Shaping an antibody to fit acetate kinase

The surface this antibody covers is a short stretch of acetate kinase in which one helix ends, a loop turns and another helix begins. It mixes greasy and polar side chains with backbone groups that can form hydrogen bonds. The binder is an Fv, the paired variable domains of a heavy and a light chain.

The target sequence: MAVFDTAFHQTMPEESYLYALPYSLYKEHGVRRYGAHGTSHFYVTQEAAKILNKPVEELNIITCHLGNGGSVSAIRNGKCVDTSMGLTPLEGLVMGTRSGDIDPAIIFHLHDTLGMSVDAINKMLTKESGLLGLTEVTSDCRYVEDNYQEKADAKRAMDVYCHRLAKYIGSYTALMDGRLDAVIFTGGIGENAAMVRELSLGKLGVLALS

The starting binder: VH: DVQLQESGPSLVKPSQTLSLTCSVTGDSVDSDDWSWIRKFPGNRLEYMGYVSKFGIIYYNPSLKSRISITRDTSKNQYYLDLNSVTTEDTATYYCANSRGEYWGQGTLVTVSA VL: DIVLTQSPATLSVTPGNSVSLSCRASQSKVKGFHWYQQKSHESPRLLIKFASELVSGIPSRFSGSGSGTDFTLSINSVETEDFGMYFCQQTSLSSITFGGGTKLEIK

In silico complex, binder last:
Amino acid sequence: MAVFDTAFHQTMPEESYLYALPYSLYKEHGVRRYGAHGTSHFYVTQEAAKILNKPVEELNIITCHLGNGGSVSAIRNGKCVDTSMGLTPLEGLVMGTRSGDIDPAIIFHLHDTLGMSVDAINKMLTKESGLLGLTEVTSDCRYVEDNYQEKADAKRAMDVYCHRLAKYIGSYTALMDGRLDAVIFTGGIGENAAMVRELSLGKLGVLALS
Amino acid sequence: DVQLQESGPSLVKPSQTLSLTCSVTGDSVDSDDWSWIRKFPGNRLEYMGYVSKFGIIYYNPSLKSRISITRDTSKNQYYLDLNSVTTEDTATYYCANSRGEYWGQGTLVTVSA
Amino acid sequence: DIVLTQSPATLSVTPGNSVSLSCRASQSKVKGFHWYQQKSHESPRLLIKFASELVSGIPSRFSGSGSGTDFTLSINSVETEDFGMYFCQQTSLSSITFGGGTKLEIK
């Protein structure tokens, strides 16, 4: 079953969904950002409006859906204006087995210098990376949280995970016309991993001081 | 167009450092990734390591404590240093680009008292 | 490290006949796989990259196949210039290694 839920993301402007690739890839082949987790981001936006006692069309929030996969959405005046997953669910956050964002030149390095096949690289990025790759043990965020203080692999994985998440949250605040009403966490990890929320939000203190 | 040529001593005493130079013509040394490979008596090949065009280094774990690969863009050369050699390091040493497209002729280095 | 075992160690063939050379990896964690030829007094020459891609300029009588742990180099109608050593090479996350080689010689 296809798991791309993208209806909520259709309000993204062109500057958010275009990649800086030859335009014909978008025009003729549909290469653009589509997003994912749209039902979750939409639901959380509606609930946030109720909790904040605001009309949804006045709401500026960042929603973080953190499960086995994960994505962030920027919502301005109740509409999605950016999201972290792109053409596929590989782009964006560090995930359980998916790398999220990398320098695309890494692919050429692995292929041209190390001699890895394209199929092997794709499998590595989608199935052998993320928390699994960083810990070398598991894709389970519970292991990472439970062992954060005692195991170097867990600390490494948590620190990288939260660093990336904080960068997305910080960068999306720029889209809020100077007002951010809330940052909201959902999904299994988002609801249950207080350490993830604390470490990622703690990195944003510099924005609060101005 | 690209040509590689190894140079250095053909005889090195045990415990000394083996130092080899690869001279690159027809391309810039900072435009490609460069490897060292050696062939032992008996036709066994060993991949020793590389330096990438961005300066990223890989060393074979079996050599990691003894090997250094460096480059000099002003001379258009890259280098192998192998410390504390023994007679087991006797081999023909090749420089090559990491994709395996261009190889030097190879240079036999004998480690002997 | 992933050990590559090439068989046979020596293969005697009459020119015009076809042969297959085997390379087996000790683990299924191979991410890249390549074949080289080395003739007497020459440097290695890349024949096949990524298990099955024929390198430009290499005769079409050479082909490669395989995945996982079992890889094969095939030479259709061996020619006299084909005699020499053949090496497989793998890349994995932990290492880059060569097989022990197969000597192709005239029968």

Residues are numbered sequentially along each chain, and the binder's are always marked heavy or light. Nothing here was measured: the structures and the binding effects are all computational predictions.

A script chooses the changes, and each variant is compared with the working design, the best one so far. At first that is the starting binder, which the modelling cannot place reliably on the target.

1. Should heavy Ser52→Phe with heavy Arg99→His bind worse than the working design? Result: yes, it is predicted to bind worse. CDR-H2 gains an aromatic ring and CDR-H3 loses a long, positively charged side chain. The binder has no reliable placement before or after, so contacts cannot explain the drop.

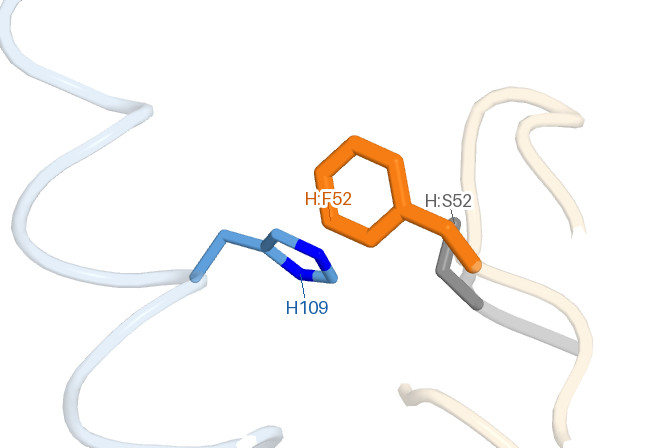
Heavy Ser52→Phe near target His109, with the old side chain in gray, the new one in orange and the target in blue. Dashes in these pictures mark polar contacts in a single prediction; the discussion ignores those that don't recur across predictions.

2. The claim is that light Lys31→Asn with light Thr91→Phe makes a better binder. Agree or disagree? Result: disagree; predicted binding is weaker. A short amide replaces a charge in CDR-L1, and a ring replaces a hydroxyl-bearing side chain in CDR-L3. The pose stays uncertain, and the two effects cannot be separated.

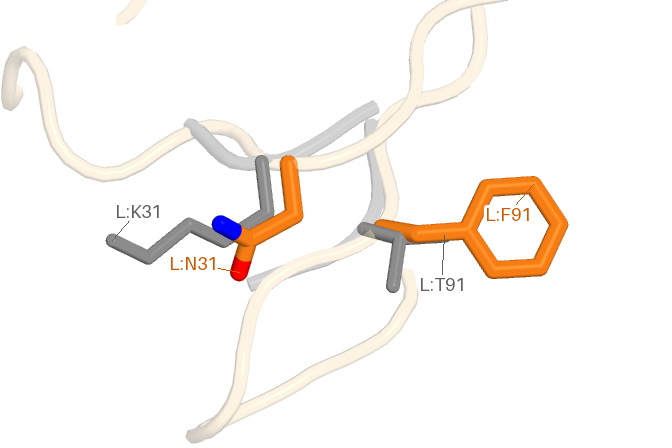
Light Lys31→Asn and light Thr91→Phe, with the old binder laid onto the new pose and no target residue close enough to draw.

3. Does light Phe33→Tyr with light Thr91→Asn bind more tightly or more loosely? Result: more loosely, by prediction. Both changes add hydrogen-bonding capacity, in CDR-L1 and CDR-L3 respectively, but no dependable contact emerges to use it.

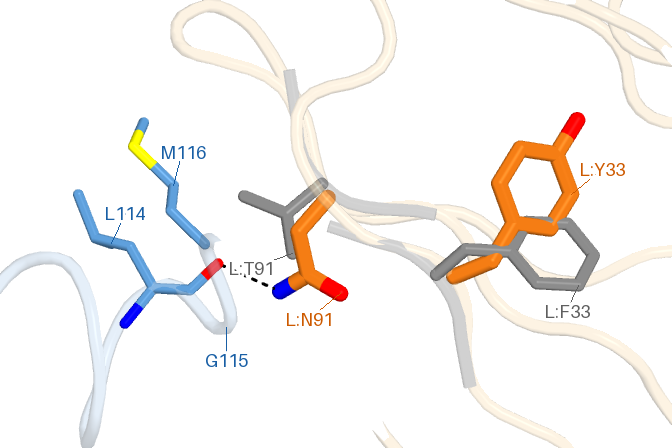
Light Thr91→Asn and light Phe33→Tyr, with target Leu114, Gly115 and Met116.

4. How does heavy Ser98→Met compare with the working design? Result: it is predicted to underperform. Methionine gives CDR-H3 a longer, greasier side chain at the cost of a hydroxyl. With the binder still unsettled, the reason is unclear.

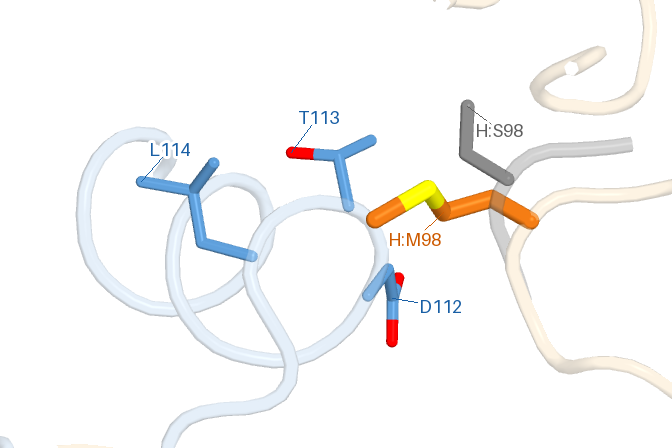
Heavy Ser98→Met with target Asp112, Thr113 and Leu114.

5. Would light Phe33→Ile weaken binding? Result: yes, the model expects it to. This CDR-L1 position stays hydrophobic but exchanges a flat ring for a branched chain. Neither residue has a contact we can trust.

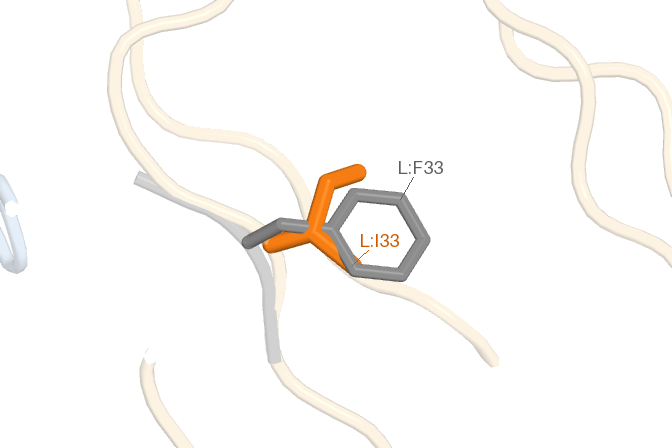
Light Phe33→Ile, with no target residue close enough to draw.

6. Suppose we call heavy Tyr50→Trp with light Thr91→Ser an improvement. Does that hold? Result: no, computed binding is worse. The CDR-H2 ring grows while the CDR-L3 residue loses a methyl group. No clear pose appears, and either change could be responsible.

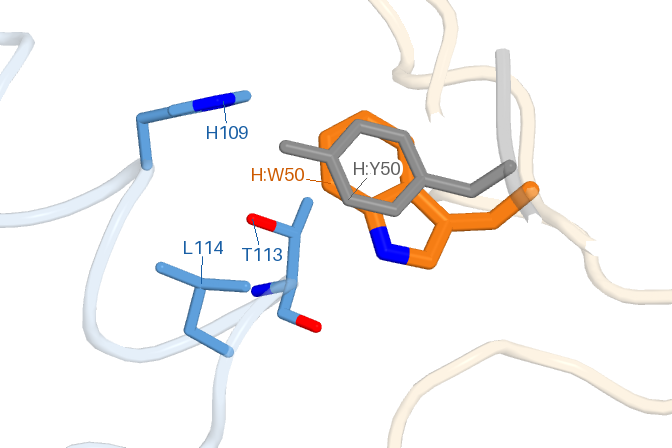
Heavy Tyr50→Trp with target His109, Thr113 and Leu114.

7. Does light Ser92→Ala tighten or loosen the hold on the target? Result: it is predicted to loosen it. The change only removes a hydroxyl from CDR-L3, and there is no firm interface in which to trace the cost.

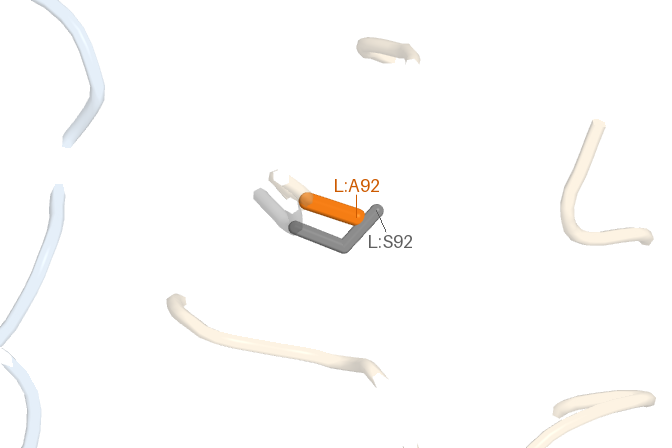
Light Ser92→Ala, with no target residue close enough to draw.

8. How does light Thr91→Trp affect the binder? Result: it probably falls short of the working design in predicted binding. The largest side chain replaces a small one in CDR-L3. Bulk may be unwelcome here, as the phenylalanine in variant 2 also hints, but the pose is too uncertain to show a clash.

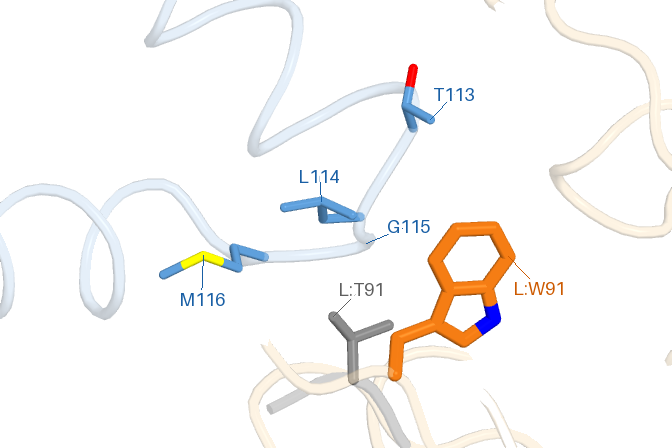
Light Thr91→Trp with target Thr113, Leu114, Gly115 and Met116.

9. Should we expect weaker binding from heavy Tyr50→His with heavy Ser52→Tyr? Result: yes, that is the prediction. CDR-H2 now has a smaller ring at heavy position 50 and a new one at heavy position 52. The rearrangement produces no credible docking.

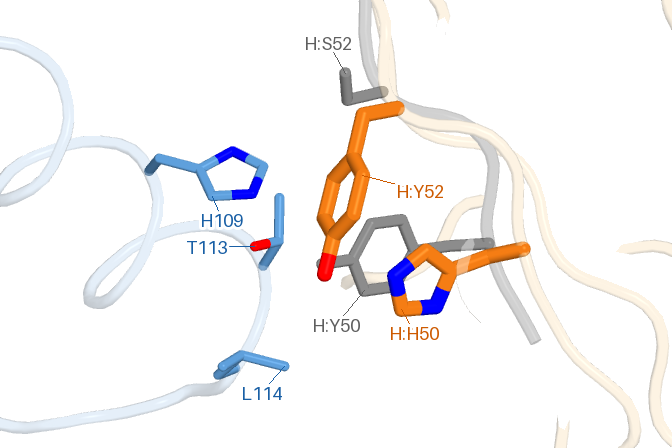
Heavy Tyr50→His and heavy Ser52→Tyr, with target His109, Thr113 and Leu114.

10. Agree or disagree: heavy Ser52→Arg with light Phe50→Tyr is the better binder? Result: disagree; it is modelled as worse. A positive charge enters CDR-H2 and a hydroxyl joins the CDR-L2 ring. Placement remains doubtful, so neither can be singled out.

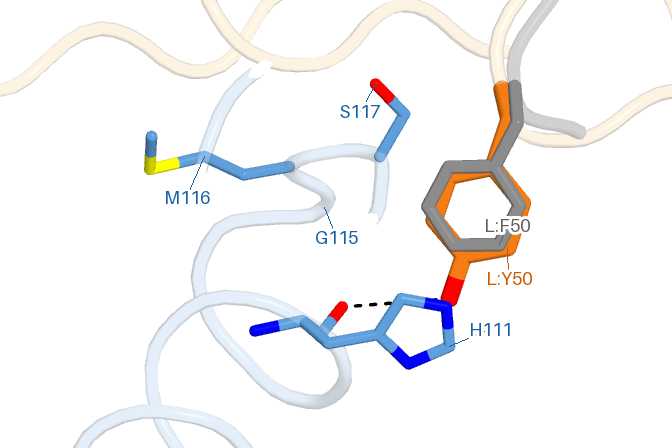
Light Phe50→Tyr with target His111, Gly115, Met116 and Ser117.

11. Is binding tighter or looser with light Phe33→Thr and light Thr91→Trp? Result: looser, in the model. Shrinking the CDR-L1 residue does not rescue the CDR-L3 tryptophan tried in variant 8, and the binder still lacks a definite position.

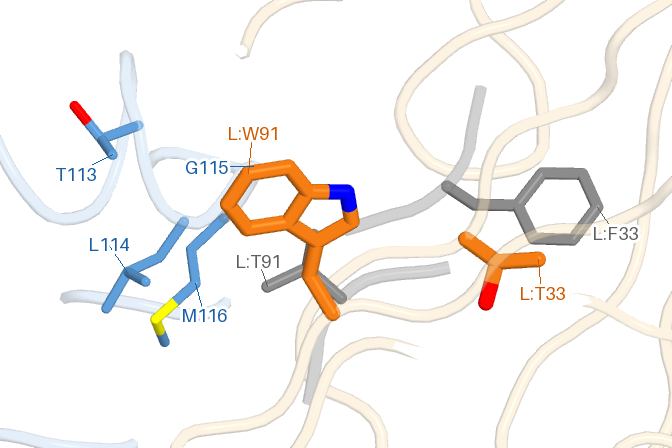
Light Thr91→Trp and light Phe33→Thr, with target Thr113, Leu114, Gly115 and Met116.

12. What does heavy Ser52→Met do for the design? Result: it is expected to bind less well. Every larger residue tried at this CDR-H2 position has been part of a poorer variant, this time as the sole change. That suggests a preference for something small, though no trustworthy contacts confirm it. None of the changes so far is carried forward.

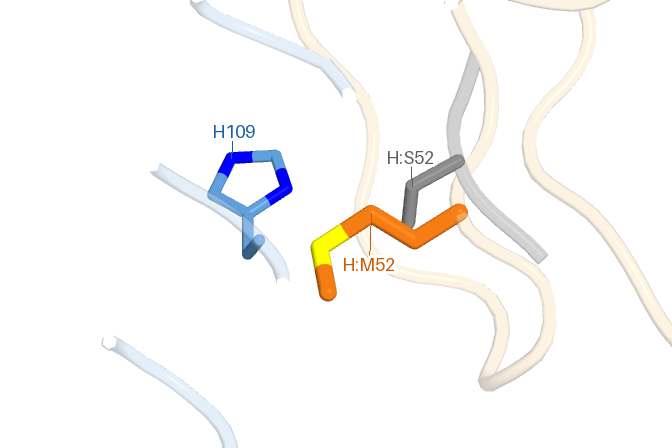
Heavy Ser52→Met near target His109.

13. Should heavy Tyr50→Asn bind worse than the working design? Result: no, it is predicted to bind far better, and it becomes the working design. With tyrosine the binder had no settled place; with asparagine it docks, and the new CDR-H2 side chain just brushes target Thr113 and Leu114.

Such light contact hardly accounts for so large a gain. A plausible inference is that removing the ring lets the end of the target helix approach the binder. That fits the tryptophan and histidine variants, which kept a ring here, although both also carried another change.

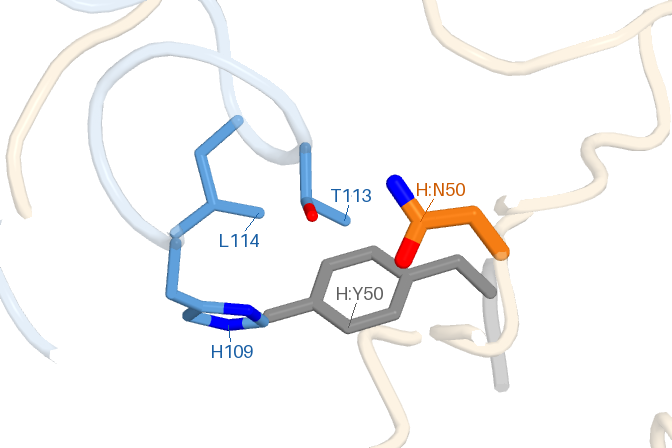
Heavy Tyr50→Asn with target His109, Thr113 and Leu114.

14. The claim is that light Lys31→Met with light Ala51→Phe binds better. Agree or disagree? Result: agree; predicted binding improves, and both changes are kept. In CDR-L1, light Lys31 lay against target Met116 and Ala120, shared a backbone-to-backbone hydrogen bond with Ser117 and formed a salt bridge with Glu128. Methionine gives up the salt bridge but keeps the rest, reaches target Met124 and adds a hydrogen bond from its own backbone to Ser117. An uncharged, flexible chain seems suited to this greasy patch.

In CDR-L2, light Ala51 had no lasting contact, whereas phenylalanine rests against target Ser117. Light Thr91 also comes into contact with target Gly115. We cannot tell how the two changes share the credit.

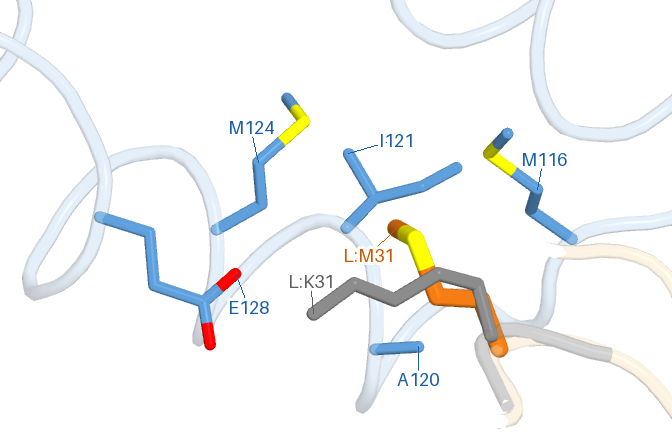
Light Lys31→Met with target Met116, Ala120, Ile121, Met124 and Glu128.

15. Does heavy Asp33→Ser with light Thr91→Ser bind more tightly or more loosely? Result: more tightly, by prediction, and both changes are kept. In CDR-H1, serine touches and hydrogen-bonds to target Thr113 just as aspartate did, but without the charge. In CDR-L3, serine retains threonine's hydrogen bond to the backbone of target Leu114 and its contact with Gly115. It loses the packing against Leu114 and Met116, while light Ile96 now meets Leu114.

Smaller, neutral side chains may keep the useful bonds with less crowding, but neither change is tested alone. Light Thr91→Ser also appeared in the poorer variant 6, alongside heavy Trp50, so its value may depend on its surroundings.

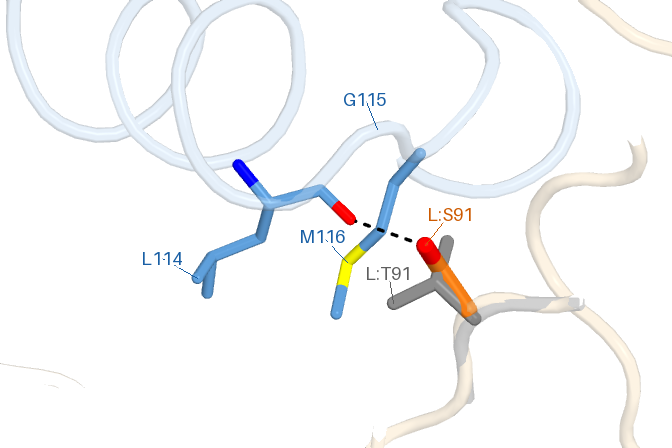
Light Thr91→Ser with target Leu114, Gly115 and Met116.

Variant 15 is the best design overall, with a confidently modelled interface and far better predicted binding than the start. It carries heavy Asp33→Ser and Tyr50→Asn, plus light Lys31→Met, Ala51→Phe and Thr91→Ser.

The final binder: VH: DVQLQESGPSLVKPSQTLSLTCSVTGDSVDSDSWSWIRKFPGNRLEYMGNVSKFGIIYYNPSLKSRISITRDTSKNQYYLDLNSVTTEDTATYYCANSRGEYWGQGTLVTVSA VL: DIVLTQSPATLSVTPGNSVSLSCRASQSKVMGFHWYQQKSHESPRLLIKFFSELVSGIPSRFSGSGSGTDFTLSINSVETEDFGMYFCQQSSLSSITFGGGTKLEIK

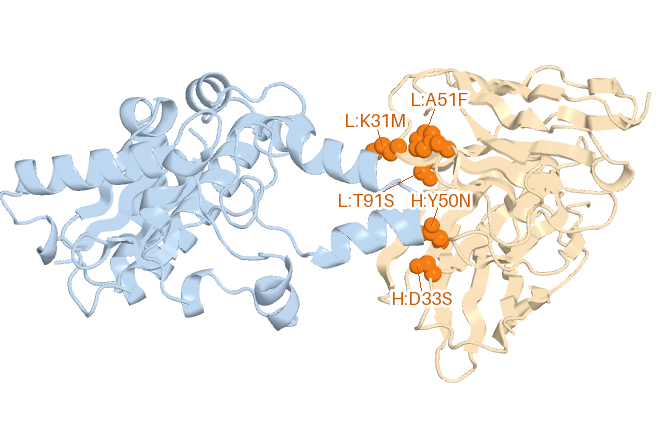
The whole final complex, with the target in pale blue, the binder in pale orange and side chains that differ from the start as orange spheres.

So what does this target want? Around its Thr113, Leu114 and Gly115, the predictions favor compact, neutral hydrogen-bonding side chains. Heavy Asn50, the one change shown to help on its own, bonds to the Thr113 backbone in the final model. Heavy Ser33 also bonds to Thr113, while light Ser91 and light His34 bond to the backbones of Leu114 and Gly115, respectively.

Around that polar center, they favor hydrophobic cover. Light Met31 lies across target Met116, Ala120 and Met124 while its backbone holds Ser117, and light Phe50 spans target His111 and Gly115 through Ser117. Heavy Tyr58 and light Ile96 flank target Leu114, and heavy Ile56 meets His109. Heavy Ser98 and Arg99 complete the interface against target Thr113 and Asp112. Light Phe51 is retained but is not among the final contacts, so its role is uncertain.

The predictions argue most clearly against a ring at heavy position 50. They also discourage bulk at heavy positions 52 and 98 and light position 91, and replacing light Phe33 or Ser92. Those warnings are softer, because the changes were tried only before the binder had a stable pose, often in pairs.